Biochemist: The target is a phage tail tube protein from Bacillota.

Target sequence: MSKGIPTSDDIYFRIIHNGVSKKVAIVESYKVSRRKETKTQDAFGEKESVATYSSKTSYELEITRAYATDEAISDGIFLDELEDFEFVIEKPDRTEIYSMCNWNEVSEDGKLKDKVTENMRFTAAKFKRVKK

Starting minibinder: SEEEEEAERDREYKEFYRRMYKRWRRLFLRVDDDDDEKVQQMLLQLFQLLMQFNDALKLPPSKARDRKLERLRRKIDRFFEELEREMEREREQ

This is the structural model for those sequences.
Amino acid sequence: MSKGIPTSDDIYFRIIHNGVSKKVAIVESYKVSRRKETKTQDAFGEKESVATYSSKTSYELEITRAYATDEAISDGIFLDELEDFEFVIEKPDRTEIYSMCNWNEVSEDGKLKDKVTENMRFTAAKFKRVKK
Amino acid sequence: SEEEEEAERDREYKEFYRRMYKRWRRLFLRVDDDDDEKVQQMLLQLFQLLMQFNDALKLPPSKARDRKLERLRRKIDRFFEELEREMEREREQ
Repeated sequence: MSKGIPTSDDIYFRIIHNGVSKKVAIVESYKVSRRKETKTQDAFGEKESVATYSSKTSYELEITRAYATDEAISDGIFLDELEDFEFVIEKPDRTEIYSMCNWNEVSEDGKLKDKVTENMRFTAAKFKRVKK
Repeated sequence: SEEEEEAERDREYKEFYRRMYKRWRRLFLRVDDDDDEKVQQMLLQLFQLLMQFNDALKLPPSKARDRKLERLRRKIDRFFEELEREMEREREQ
């Protein structure tokens, strides 16, 4: 299998809610932040810090998708009804699973003579990555 | 009727999927990053089988779909048995 640099066409998304898995249709963008607060430890007599220590990792995510009513392309997902869900990012070389997700903000953006988009910002409690 | 039988099989497959996904989720959420790499890999392989089952459920009812679902159900059952054996083996060490 030849190696290449993945593009957005090689990535797709699933939401699993109440035991039902659905692919998210027409995702236009996503962002993942995996974040720790890391602090340094100082000691008397030392010119530089002697250690680092960190909080637990937080996982913050955001997706934007096009609104669709065509049965051929609609995914049947109502973003503001989601709670305690899994969010899955399928990549060519790995599967990434964010667990125990809940949304922080769901918004809709409509522009004259343009498509309607929906945005969800959400937080996950757990993350695992499995290389394919 | 044939329609009623198809609807009943469909409900049974959906219930199987929901039960097995919940079972997988309980195990997945209990396994931490320090657990054996083999157990973690088996959990992800099982997840992929569950997603294949779910995708097949979305197909229109047909004999071909039902054969695929039945094949996947047996794989999922066997894989849970293997996973549980591996987890038991790990605990005994």

Structural biologist: All structures and binding outcomes here are computed, not measured.

Biochemist: What's the binding verdict on V31L+N54S?

Structural biologist: Favorable: stronger binding is predicted. Leu31, in the binder's loop, keeps valine's backbone hydrogen bond to target Lys126 and also packs against Lys128. On the binder's second helix, Ser54 only grazes target Ser21, whose backbone asparagine hydrogen-bonds. The added packing may outweigh that loss. This variant becomes the template.

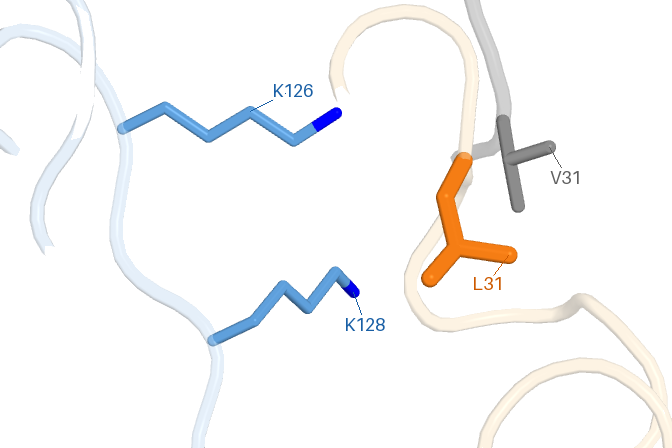
V31L beside target Lys126 and Lys128, with the old side chain gray, the new one orange and target residues blue. Dashes in these pictures mark polar contacts in a single prediction; the text goes by what most predictions agree on, which may be fewer bonds.

Biochemist: With R25F+F47M, would the complex be more or less stable?

Structural biologist: Much less stable, by prediction, with no reliable pose. In the template, Arg25 on the first helix forms salt bridges with target Asp84 and Glu86, while Phe47 on the second covers Ile16, Val88 and Ile97. Losing either the charge or the ring could be responsible.

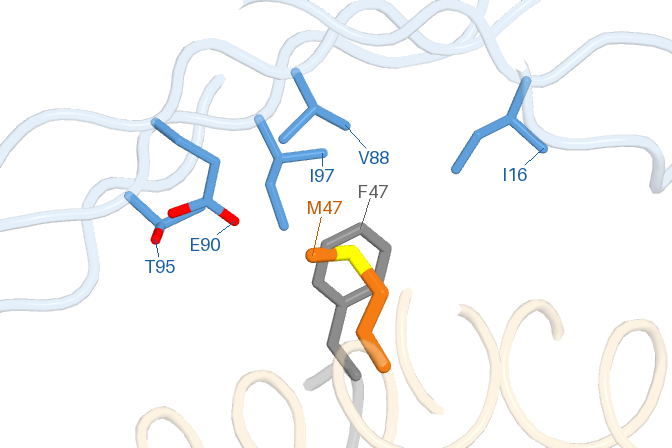
F47M among target Ile16, Val88, Glu90, Thr95 and Ile97.

Biochemist: What happens when the binder carries R25G+L29G?

Structural biologist: Predicted binding deteriorates sharply, and the binder cannot be placed with confidence. Glycines remove Arg25's salt bridges and the Leu29 side chain that rests on target Met100. They may also loosen the first helix.

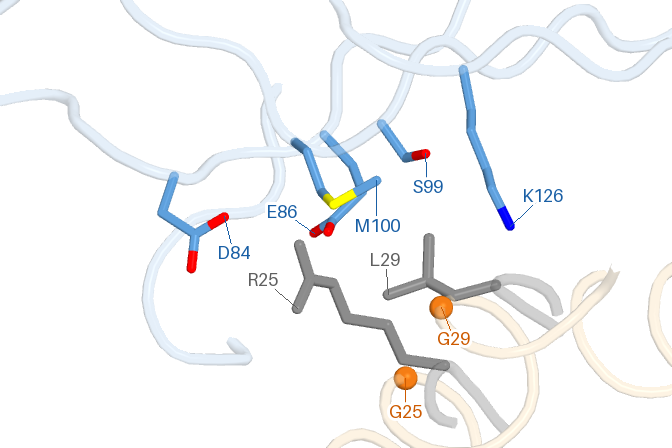
L29G and R25G near target Asp84, Glu86, Met100 and Lys126.

Biochemist: Would F28W+Q41W+S54L be worth keeping?

Structural biologist: No, predicted binding declines. Binder Phe28 fits against target Ile97 and Lys128, whereas Gln41 and Ser54 only skim the target. All three replacements are larger, so crowding is plausible, but the modelled pose is too uncertain to tell.

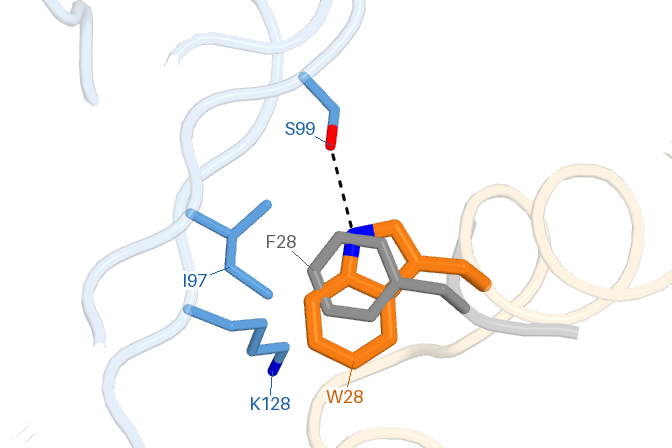
F28W beside target Ile97, Ser99 and Lys128.

Biochemist: Tell me whether Y21H+L29F affects binding.

Structural biologist: It seems to: modelled binding weakens. On the first helix, His21 keeps tyrosine's hydrogen bond to target Glu86 but loses the packing on Ile16. Phe29 trades Met100 and a backbone hydrogen bond to Lys126 for packing on Ile97, Ser99 and Lys126 through Lys128. That wider contact apparently does not repay the losses.

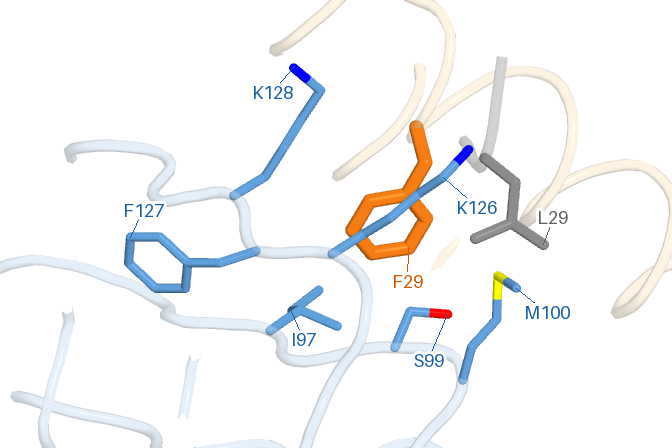
L29F with target Ile97, Ser99, Met100, Lys126, Phe127 and Lys128.

Biochemist: Should Y21V+L44H be avoided?

Structural biologist: Yes, predicted binding drops steeply, and no dependable pose emerges. Valine lacks the reach of binder Tyr21 toward target Ile16 and Glu86. On the second helix, histidine puts a polar ring where Leu44 meets target Thr95 and Val130. Either could hurt.

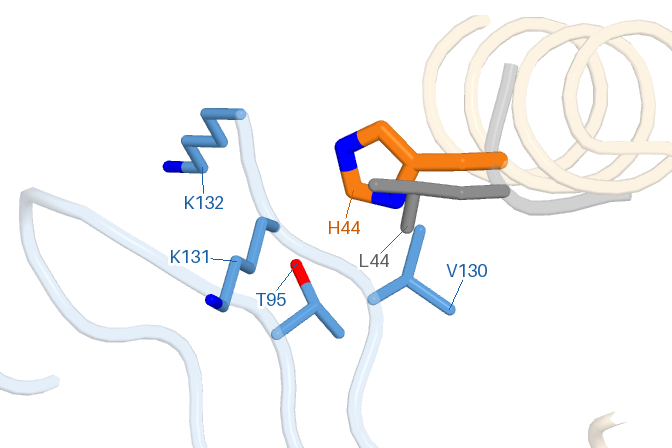
L44H near target Thr95, Val130, Lys131 and Lys132.

Biochemist: What's the verdict on R25K+R30Y?

Structural biologist: Unfavorable: binding is expected to weaken. Binder Lys25 still pairs with target Asp84 and Glu86, and Tyr30 gives up only arginine's faint touch on Lys126. The contacts don't explain the decline, though arginine's broad charged tip may hold the two acids better than lysine's.

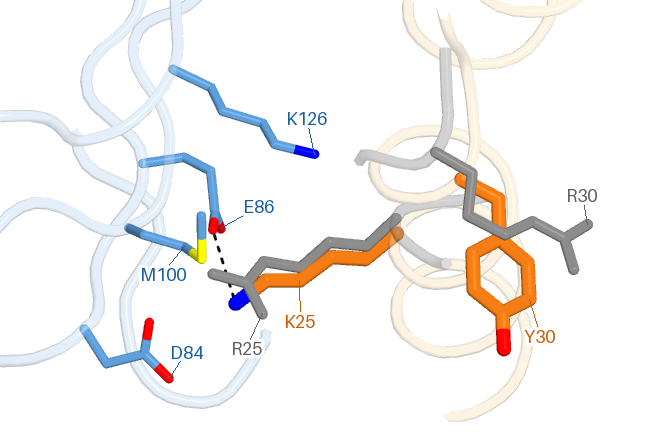
R25K and R30Y with target Asp84, Glu86, Met100 and Lys126.

Biochemist: Would Y21R+S54A+D55E make the complex more or less stable?

Structural biologist: Far less stable in the prediction, which settles on no trustworthy pose. Arginine replaces the ring lying on target Ile16, alanine trims a marginal contact with Ser21, and glutamate lengthens the second-helix side chain paired with Arg14. Their effects can't be separated.

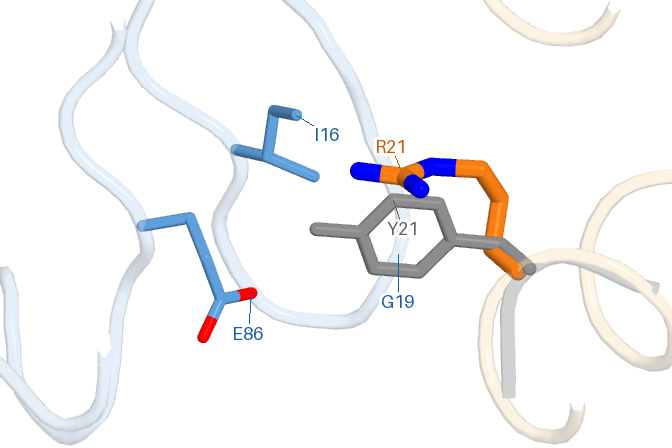
Y21R, laid onto the template's pose, near target Ile16, Gly19 and Glu86.

Biochemist: What happens to binding with Y17F+L44G?

Structural biologist: It is predicted to improve greatly. On the first helix, Phe17 exchanges tyrosine's hydrogen bond to the target's Gly19 backbone for packing on Gly19 and Ser21. Gly44 gives up leucine's packing on target Thr95 and barely reaches Val130. Removing bulk may let the helices settle better, but neither swap can take sole credit. This is the new template.

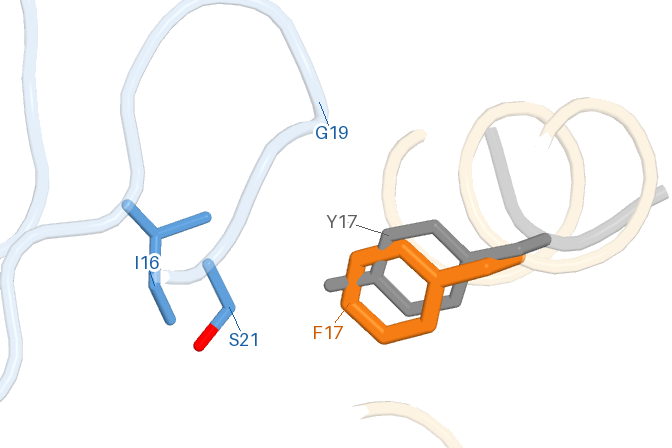
Y17F beside target Ile16, Gly19 and Ser21.

Biochemist: Would R30E+Q40L+F47Y be worth adopting?

Structural biologist: Yes, computed binding improves. Leu40, on the second helix, replaces a hydrogen bond to target Lys128 with hydrophobic packing on Val130. Tyr47 stays on target Val88 and Thr95 but leaves Ile16 and Ile97. Glu30, like arginine, hardly meets target Lys126, though its charge may suit that lysine-rich strand.

New hydrogen bonds also link binder Asp32's backbone to target Lys128, binder Gln41 to the Lys131 backbone, and binder Gln48 to Glu90. All three swaps join the template.

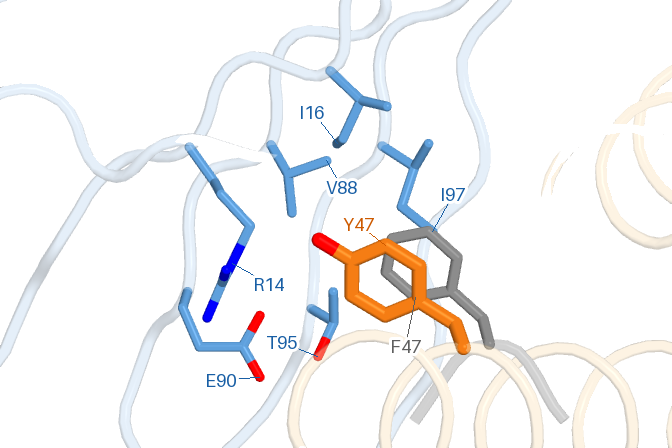
F47Y among target Arg14, Ile16, Val88, Glu90, Thr95 and Ile97.

Biochemist: Does L29Q+D33Y+D55W affect binding?

Structural biologist: It appears to: predicted binding weakens greatly. Binder Gln29 preserves leucine's contacts, but Tyr33 in the loop loses the salt bridge to target Lys128, and Trp55 loses the one to Arg14. Binder Phe17 and Arg18 also come off target Gly19. The missing charge pairs are the likeliest cause.

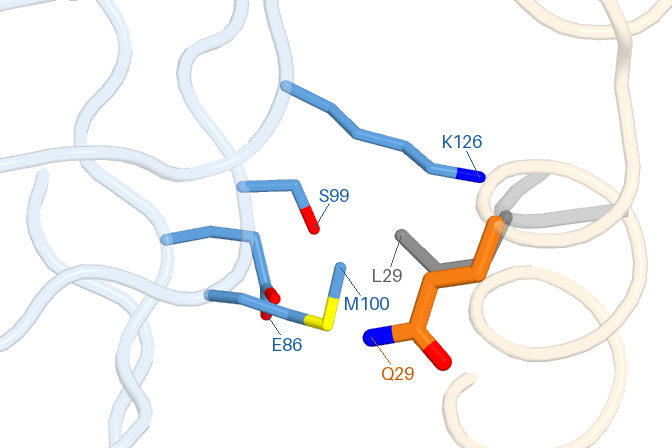
L29Q near target Glu86, Ser99, Met100 and Lys126.

Biochemist: Should Y21F+Q41E be avoided?

Structural biologist: Not necessarily; it's predicted to be neutral. Binder Phe21 loses the hydrogen bond to target Glu86 but packs against both it and Ile16. Glu41 loses the bond to the target's Lys131 backbone. Neither bond looks essential, and at position 21 the ring may matter more than the hydroxyl. The template stays unchanged.

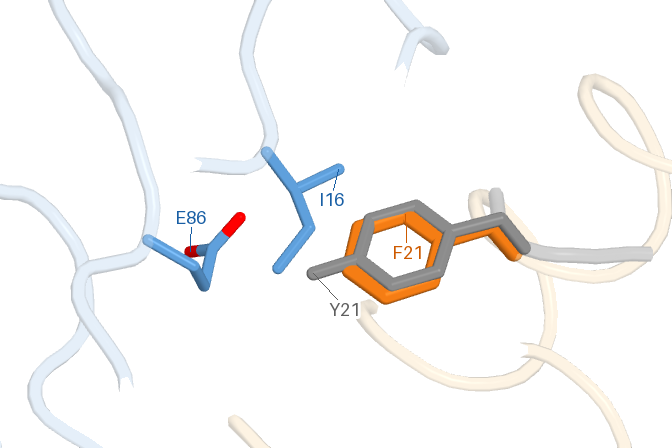
Y21F beside target Ile16 and Glu86.

Biochemist: What's the verdict on Q41E+M51Y?

Structural biologist: Unfavorable: much weaker binding is predicted. Met51, on the second helix, packs across target Arg14, Ile16 and Ser21. Tyrosine keeps only Arg14, adding a hydrogen bond to it. Binder Glu41 makes no lasting contact, but it is tolerated alongside Y21F, so suspicion falls on replacing the flexible methionine.

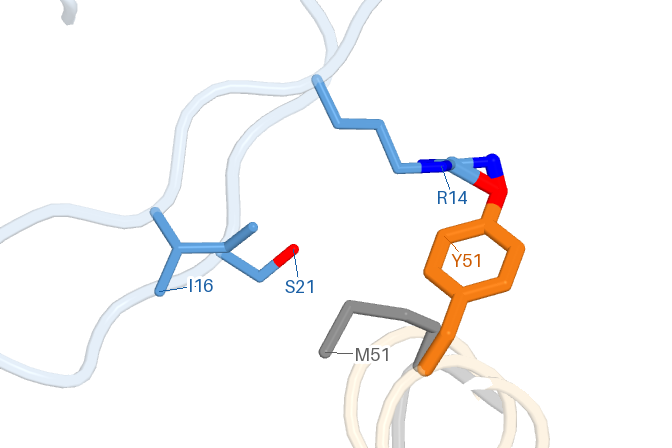
M51Y with target Arg14, Ile16 and Ser21.

Biochemist: Would the complex be more or less stable with R25F+M51Q?

Structural biologist: Much less stable, as modelled. Binder Phe25 packs on target Glu86 and Ser99 but cannot form salt bridges. Gln51 hydrogen-bonds to target Arg14 and Ser21 yet abandons Ile16, and the binder loop's backbone bonds rearrange. Polar contacts seem a poor substitute for methionine's packing, though the lost charge could matter as much.

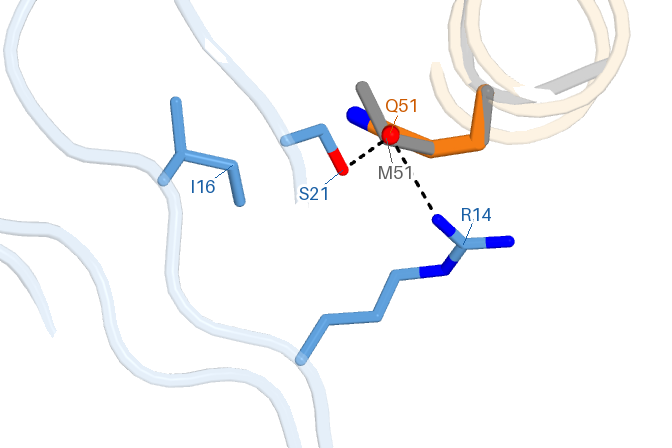
M51Q with target Arg14, Ile16 and Ser21.

Biochemist: What happens with R18H+R25Y?

Structural biologist: Binding is expected to deteriorate badly. On the first helix, His18 only brushes target Gly19, where arginine packs. Tyr25 hydrogen-bonds to target Glu86, but the salt bridges are gone, and binder Leu29 leaves Met100. A neutral hydroxyl probably cannot satisfy two neighboring acids.

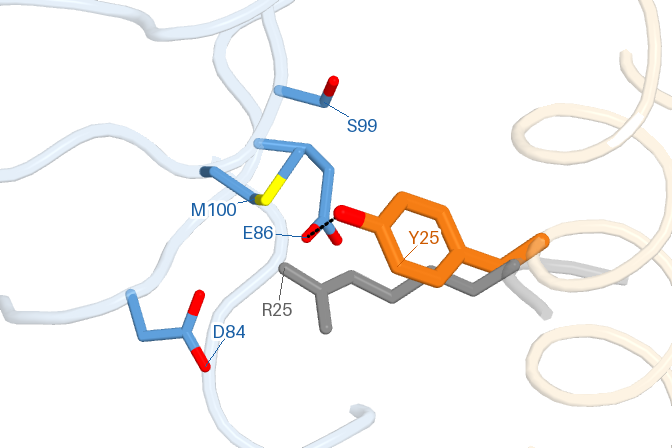
R25Y near target Asp84, Glu86, Ser99 and Met100.

Biochemist: Is F28L+Y47L worth keeping?

Structural biologist: No, predicted binding falls heavily. Binder Leu28 retains target Lys128 but loses Ile97, while Leu47 keeps Val88 and exchanges Thr95 for Ile97. Binder Leu31 also loses its backbone bond to target Lys126. Flat rings may cover these strands better than leucines do.

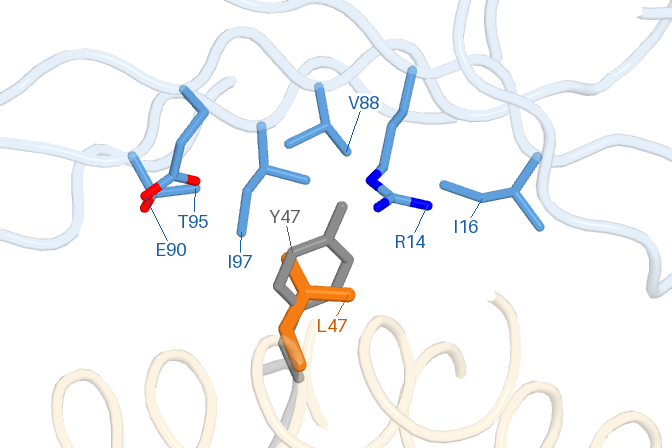
Y47L among target Arg14, Ile16, Val88, Glu90, Thr95 and Ile97.

Biochemist: Tell me whether G44L+S54N makes a difference.

Structural biologist: It seems to: predicted binding weakens. Both starting residues return with their contacts, binder Leu44 on target Thr95 and Val130, and Asn54 on Ser21. However, binder Leu31's backbone bond to target Lys126 disappears. The larger side chains may gain local contacts at the expense of overall fit.

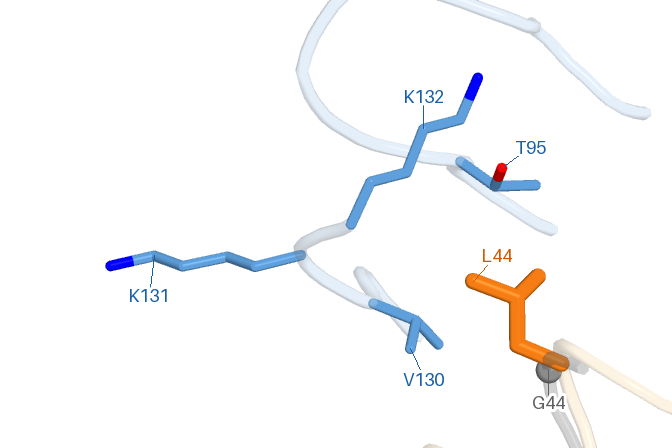
G44L near target Thr95, Val130, Lys131 and Lys132.

Biochemist: Should L40D+S54N be avoided?

Structural biologist: Yes, modelled binding drops sharply. Binder Asp40 trades packing on target Val130 for a salt bridge to Lys128, and Asn54 again bonds to the Ser21 backbone. The hydrogen bonds from binder Asp32, Gln41 and Gln48 all vanish. Leucine may help seat this region, though the swaps aren't tested separately.

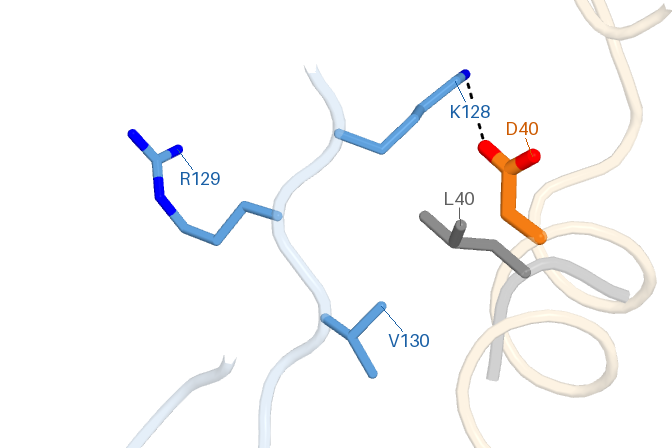
L40D beside target Lys128, Arg129 and Val130.

Biochemist: Which design comes out best overall?

Structural biologist: The template carrying Y17F+R30E+V31L+Q40L+L44G+F47Y+N54S. It is predicted to bind far better than the starting design, and its modelled interface is confident.

Final sequence: SEEEEEAERDREYKEFFRRMYKRWRRLFLELDDDDDEKVLQMLGQLYQLLMQFSDALKLPPSKARDRKLERLRRKIDRFFEELEREMEREREQ

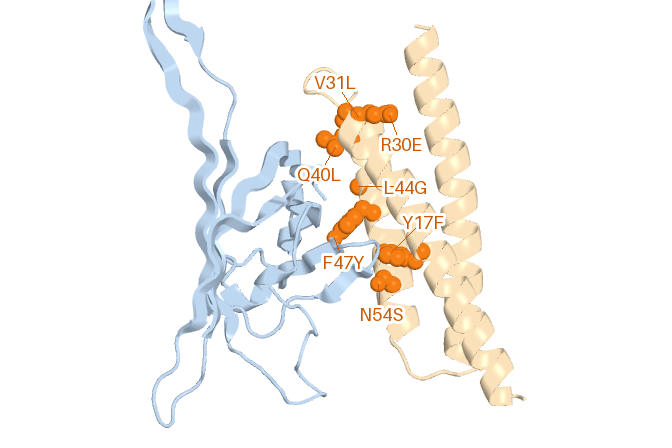
The final complex, with the target pale blue, the binder pale orange and side chains that differ from the start as orange spheres.

Biochemist: So what does this target want from a binder?

Structural biologist: The predictions favor hydrophobic cover over its strands. On the binder, that means tyrosine or phenylalanine at 21 and Met51 against target Ile16, Trp24 and Phe28 against Ile97, and an aromatic ring at 47 on Val88. Binder Phe17 on target Gly19, Leu29 on Met100 and Leu40 on Val130 extend that cover.

They also favor matched charges: binder Arg25 with target Asp84 and Glu86, Asp33 with Lys128, and Asp55 with Arg14. The binder's loop adds backbone hydrogen bonds to target Lys126 and Lys128, and small residues appear preferable at binder positions 44 and 54.

The predictions discourage replacing binder Arg25 or Met51, removing the rings at 21, 28 or 47, neutralizing Asp33 and Asp55, or putting an acid at 40. Since every variant combines swaps, these preferences for single positions remain inferences.